Target, an MSP domain-containing protein from Bursaphelenchus: MPPKAPTQEKLVPLIDVSPKSQKVAAAGGSFQLQLTSIADKPAAIRIKTSNNEFYRVKPVYQVIKPKEKKTLDVVRIPGPASKDKIIVQSMETREDEEPQDPFKAGCLPIEIHIEITAA

Starting binder, a nanobody: EVQLVESGGGLVQPGGSLRLSCAASDYTLRNYYFGWYRQAPGKGREFVAAITPSGRTRYADSVKGRFTISRDNSKNTVYLQMNSLRAEDTAVYYCAAVRISGVSYPYWGQGTQVTVSS

The site comprises target A25–S30, E53, F54, R56 and V75–P80, spanning strands and loops. Initially, binder Y33, F47, A50 and V98 cover the I77–P80 loop, P106 and W108 meet A27, and Y37 hydrogen-bonds to the backbone of A26 and G79. Numbering is sequential along each chain, and all replacements are in the binder. Structures and binding effects alike are computed predictions, not measurements.

The G35T candidate is predicted to be far less able to bind the target. G35, in CDR1, grazes target P78, and with threonine no reliable pose emerges. A branched side chain probably lacks room here.

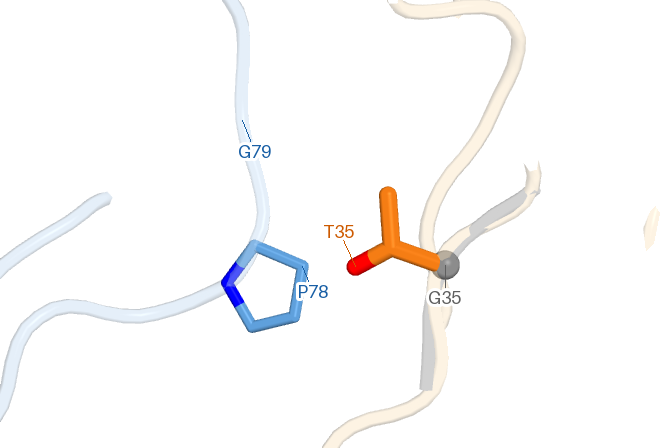
G35T overlaid on the earlier pose near target P78 and G79, with old side chains gray, new ones orange and target residues blue. In every panel, a dashed line is a polar contact in that particular model; only those that persist from model to model count as bonds in the text.

With R58H, modeled binding drops. In CDR2, R58 lies against target E53 and F54 and forms a salt bridge with E53. Histidine, shorter and mostly uncharged, may reproduce neither interaction, and the pose becomes uncertain.

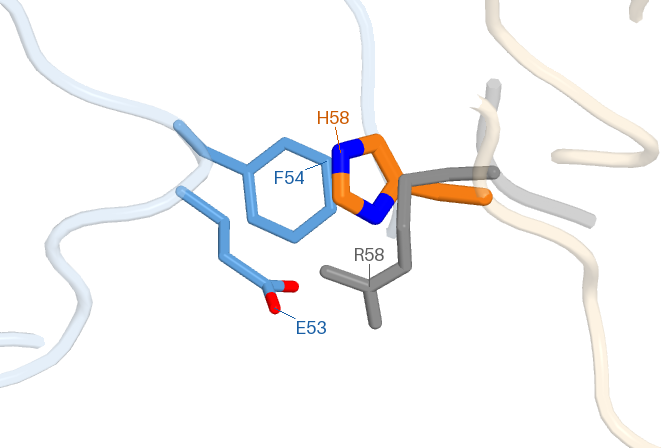
R58H beside target E53 and F54.

Relative to the running best, Y33F+R58Y+S104I makes the predicted interaction much weaker. It removes a hydroxyl from the CDR1 ring on target I77 and P78, the charge facing E53, and the CDR3 serine that hydrogen-bonds with S30. No dependable pose remains to apportion the loss.

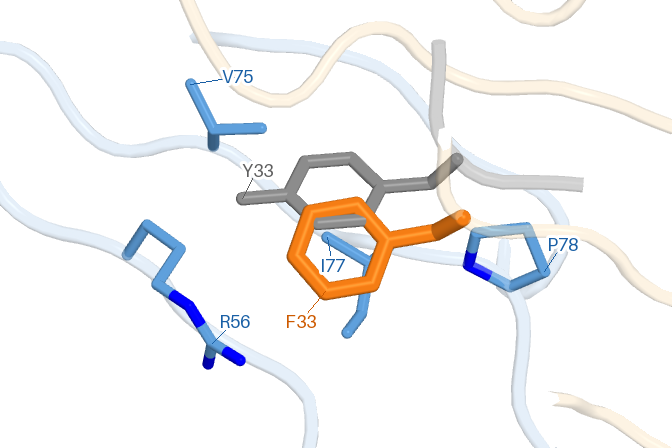
Y33F among target R56, V75, I77 and P78.

N31D+I100L renders the modeled binder less sticky toward the target. CDR1 position 31 has no lasting target contact before or after. In CDR3, I100 only brushes target V75, whereas leucine rests against V75 and R56, so the added contact leaves the decline unexplained.

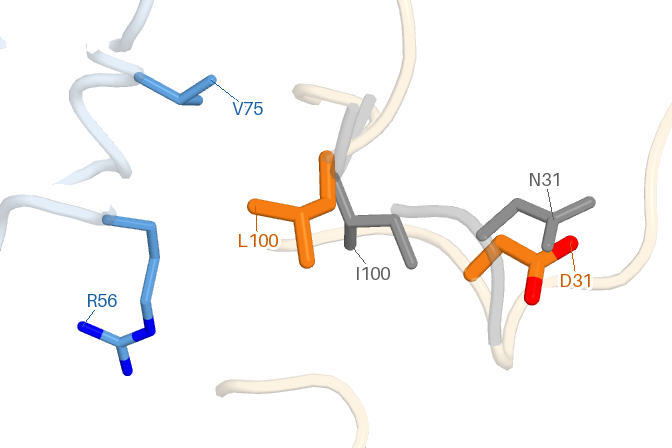
I100L and N31D, with target R56 and V75.

For T28S+I100L, predicted binding is lower. Binder T28, in CDR1, has no persistent target contact, and this time the leucine cannot be placed with confidence. Both losses involving I100L include a second replacement, so its own effect is unresolved.

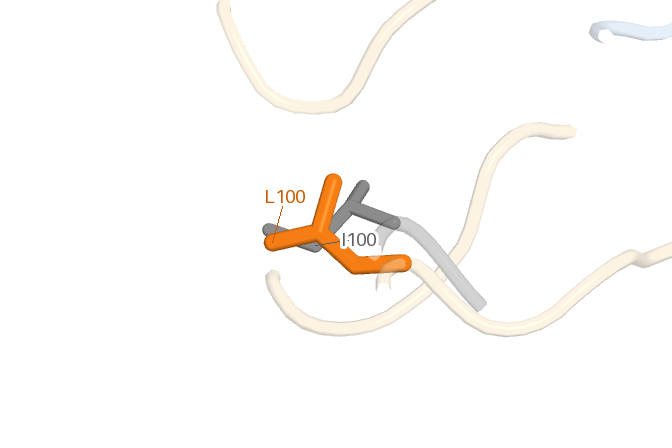
I100L, with no target residue close enough to draw.

Y33F+S104P+P106A strongly disfavors binding in the model, leaving no trustworthy pose. Proline at 104 lacks the backbone NH that could bond to target S30, while alanine at 106 gives up the ring lying on A25, A27 and G28. Either could disturb CDR3, and Y33F cannot be judged separately.

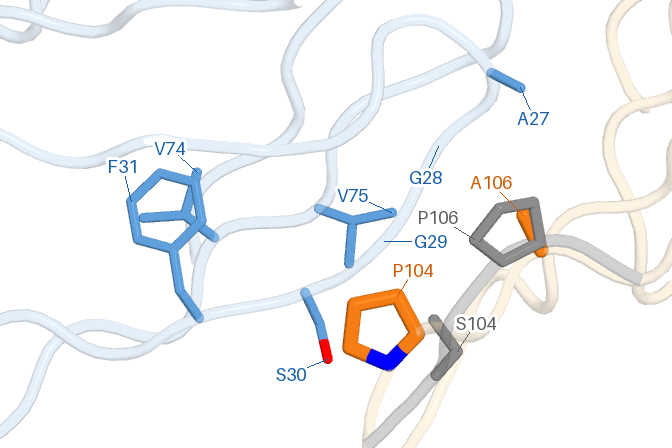
S104P and P106A overlaid on the earlier pose along target A27–F31, V74 and V75.

The R56L+Y105E+P106R candidate is expected to bind far less well. Binder R56, in CDR2, lightly touches target E53, and Y105 skims G28 and G29. One charge is removed and two are introduced beside small, uncharged target residues, a plausible mismatch that the unresolved pose cannot confirm.

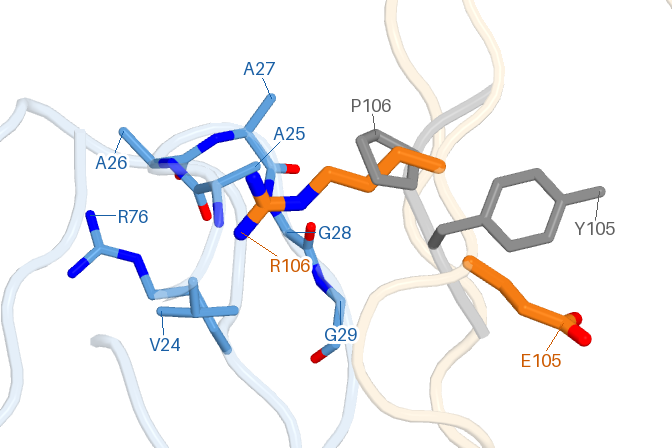
P106R and Y105E overlaid on the earlier pose near target V24–G29 and R76.

With A96W+V98T+P106S, modeled binding falls sharply. In CDR3, A96 just reaches target A27, and V98 sits on G28 and P78. Tryptophan may crowd this spot, while two new hydroxyls make a nonpolar patch more polar. The complex has no reliable arrangement.

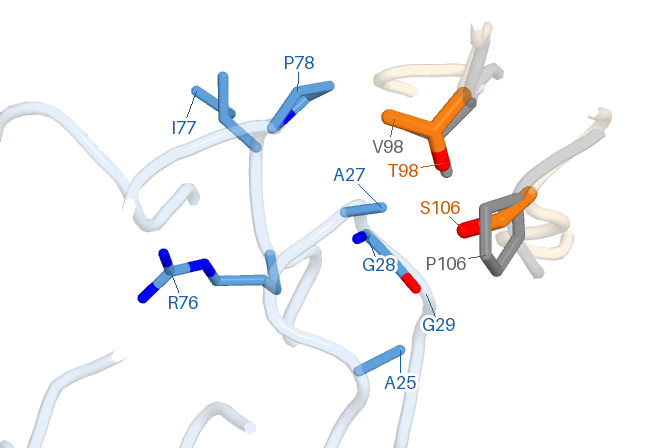
P106S and V98T overlaid on the earlier pose near target A25, A27–G29 and R76–P78.

Against the running best, Y33Q+G35M+S104L greatly weakens the predicted interaction, and no clear pose forms. Glutamine removes the aromatic cover of target I77 and P78, and leucine replaces the serine bonded to S30. Methionine at 35 may suffer the same crowding proposed for threonine.

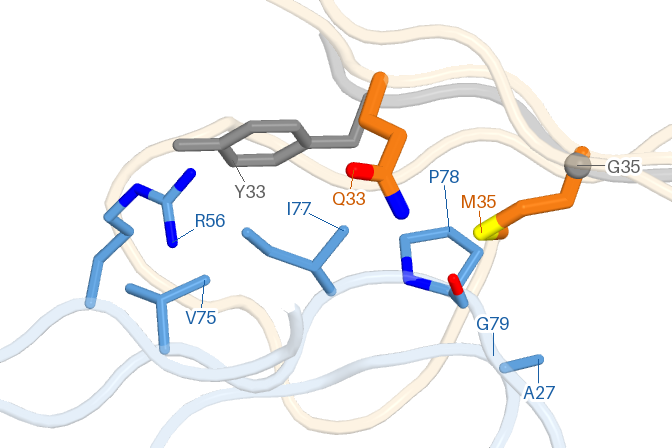
Y33Q and G35M overlaid on the earlier pose near target A27, R56, V75 and I77–G79.

R56I leaves the modeled binder much less sticky toward the target, with no settled pose. The arginine's marginal contact with target E53 hardly explains so large an effect. Since the R56L combination also loses, longer-range attraction to E53 or a polar CDR2 surface may matter.

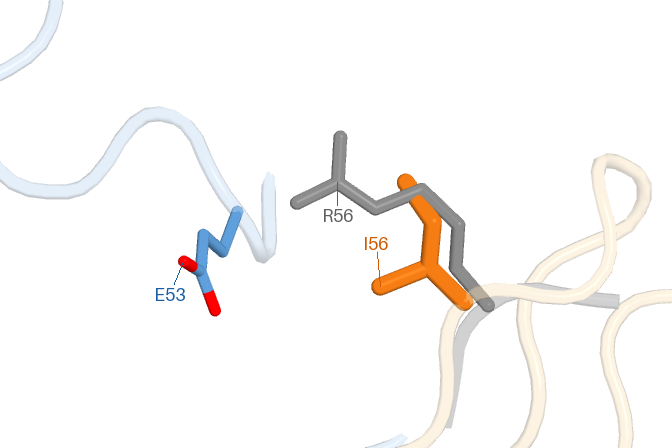
Binder R56I near target E53.

For Y33F+I100L+S104I, predicted binding is higher, and this candidate becomes the running best. F33 keeps the ring contact with target I77 and P78, and L100 settles against V75. I104 trades the hydrogen bonds with S30 for packing against G29, S30 and V75. Binder A50 loses contact with P78, and P106 with A25.

A shared nonpolar patch around V75 may outweigh these losses. All three replacements also occur in losing candidates, so the credit belongs to the combination.

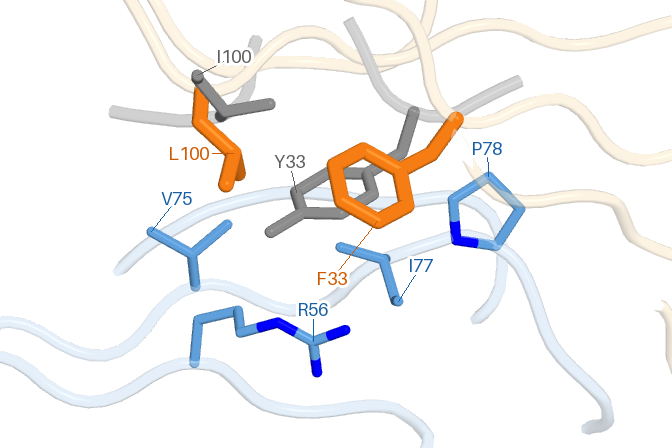
Y33F and I100L with target R56, V75, I77 and P78.

F33L+F34Y+G35K heavily disfavors predicted binding, and the pose is again uncertain. All three CDR1 positions adjoin target P78, although 34 and 35 touch it only lightly. Leucine gives up the aromatic ring, tyrosine adds a hydroxyl, and lysine puts bulk and charge where threonine and methionine also accompany large losses.

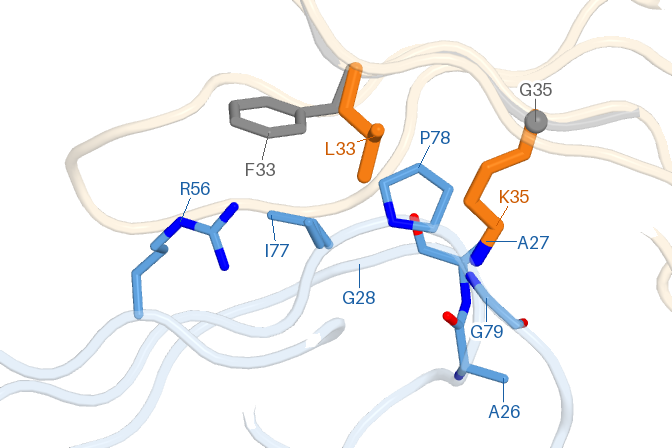
F33L and G35K overlaid on the earlier pose near target A26–G28, R56 and I77–G79.

The R58Y+I104P candidate is predicted to be less able to bind. Tyrosine still lies against target E53 and F54 but forms no salt bridge. Proline retains only V75 of the isoleucine's partners, releasing G29 and S30. Either change could contribute.

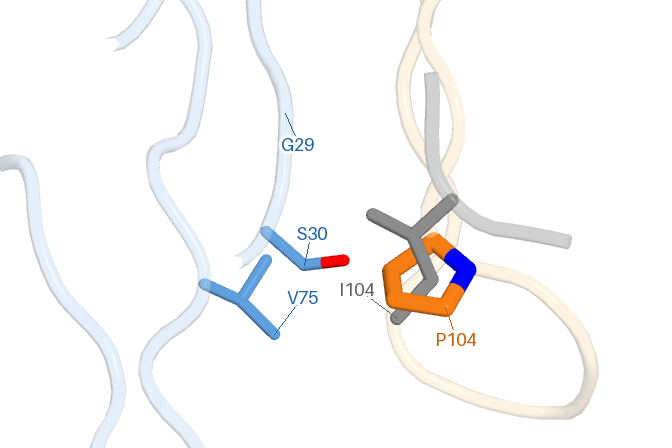
I104P beside target G29, S30 and V75.

With Y105G, modeled binding rises, and the replacement is carried forward. Tyrosine and glycine both merely graze target G29, so contacts do not account for the gain. Shedding the ring or freeing the backbone may help CDR3 seat its neighbors I104 and P106.

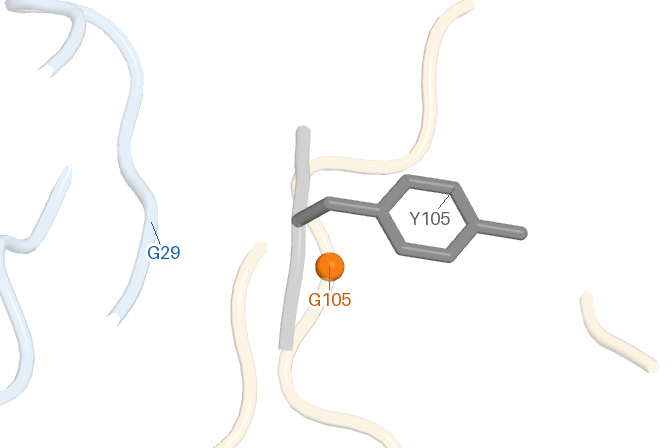
Y105G near target G29.

Relative to the running best, T28S+L29F strengthens the predicted interaction, and both replacements are kept. Neither CDR1 position touches the target consistently, before or after. An indirect effect on loop shape is possible, but neither replacement is isolated, and T28S also appears in an earlier loss.

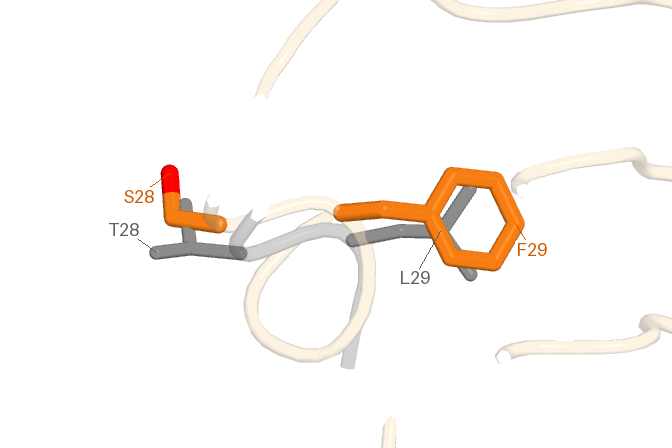
T28S and L29F, with no target residue close enough to draw.

A96K makes the modeled binder far less sticky toward the target. The alanine only just meets target A27, and lysine yields no credible pose. Together with the A96W combination, this suggests a space too tight for large side chains.

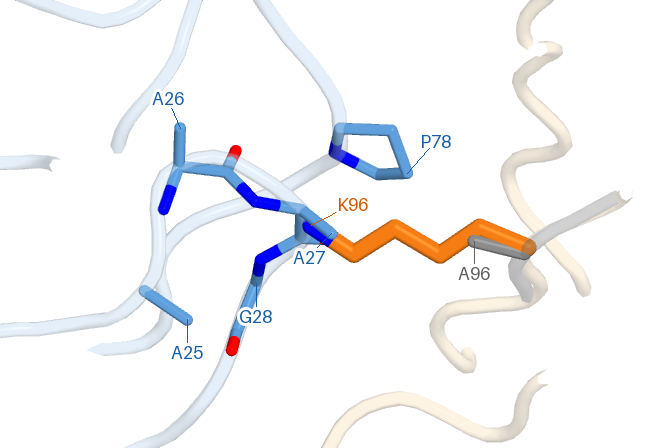
A96K overlaid on the earlier pose near target A25–G28 and P78.

For S54D+R58Y, predicted binding is about steady, and the running best is unchanged. CDR2 position 54 makes no sustained target contact with either residue. Y58 preserves packing on target E53 and F54 without the salt bridge, while binder F33 gains contact with target R56 and I104 loses G29. The salt bridge thus appears dispensable in this setting.

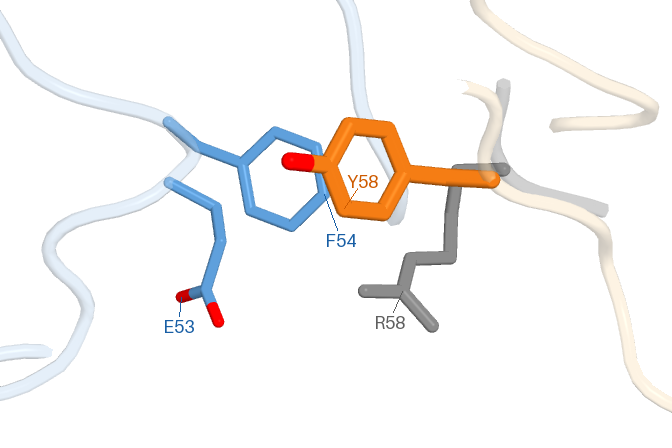
R58Y beside target E53 and F54.

The best design overall carries T28S+L29F+Y33F+I100L+S104I+Y105G and is predicted to bind far better than the start, with a confidently modeled interface. Its sequence is: EVQLVESGGGLVQPGGSLRLSCAASDYSFRNYFFGWYRQAPGKGREFVAAITPSGRTRYADSVKGRFTISRDNSKNTVYLQMNSLRAEDTAVYYCAAVRLSGVIGPYWGQGTQVTVSS

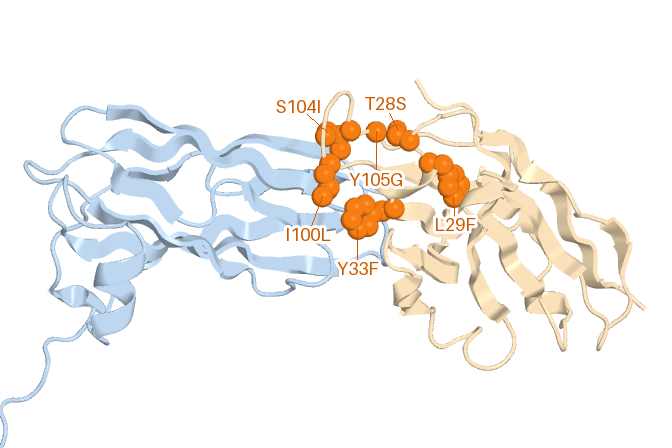
The final complex, with the target pale blue, the binder pale orange and side chains that differ from the start as orange spheres.

The predictions favor a largely nonpolar binder face. Target I77–P80 is covered by aromatic F33 and F47 with compact A50 and V98. Target A27 meets P106, W108 and Y37, which also hydrogen-bonds to the backbone of A26 and G79. Around target V75, aliphatic L100 and I104 are favored in combination with F33. Position 58 seems to need a side chain large enough to lie on target E53 and F54: arginine serves, and tyrosine can in one setting. Glycine is preferred to tyrosine at 105, and S28 with F29 helps without direct contact.

The predictions argue against enlarging binder G35 or A96, placing histidine at 58, or making binder R56 aliphatic, even though it lies near the like-charged target R56 in the final model. Losing the ring at 33, replacing P106 and placing proline at 104 also look unfavorable, although each is tested only alongside other replacements.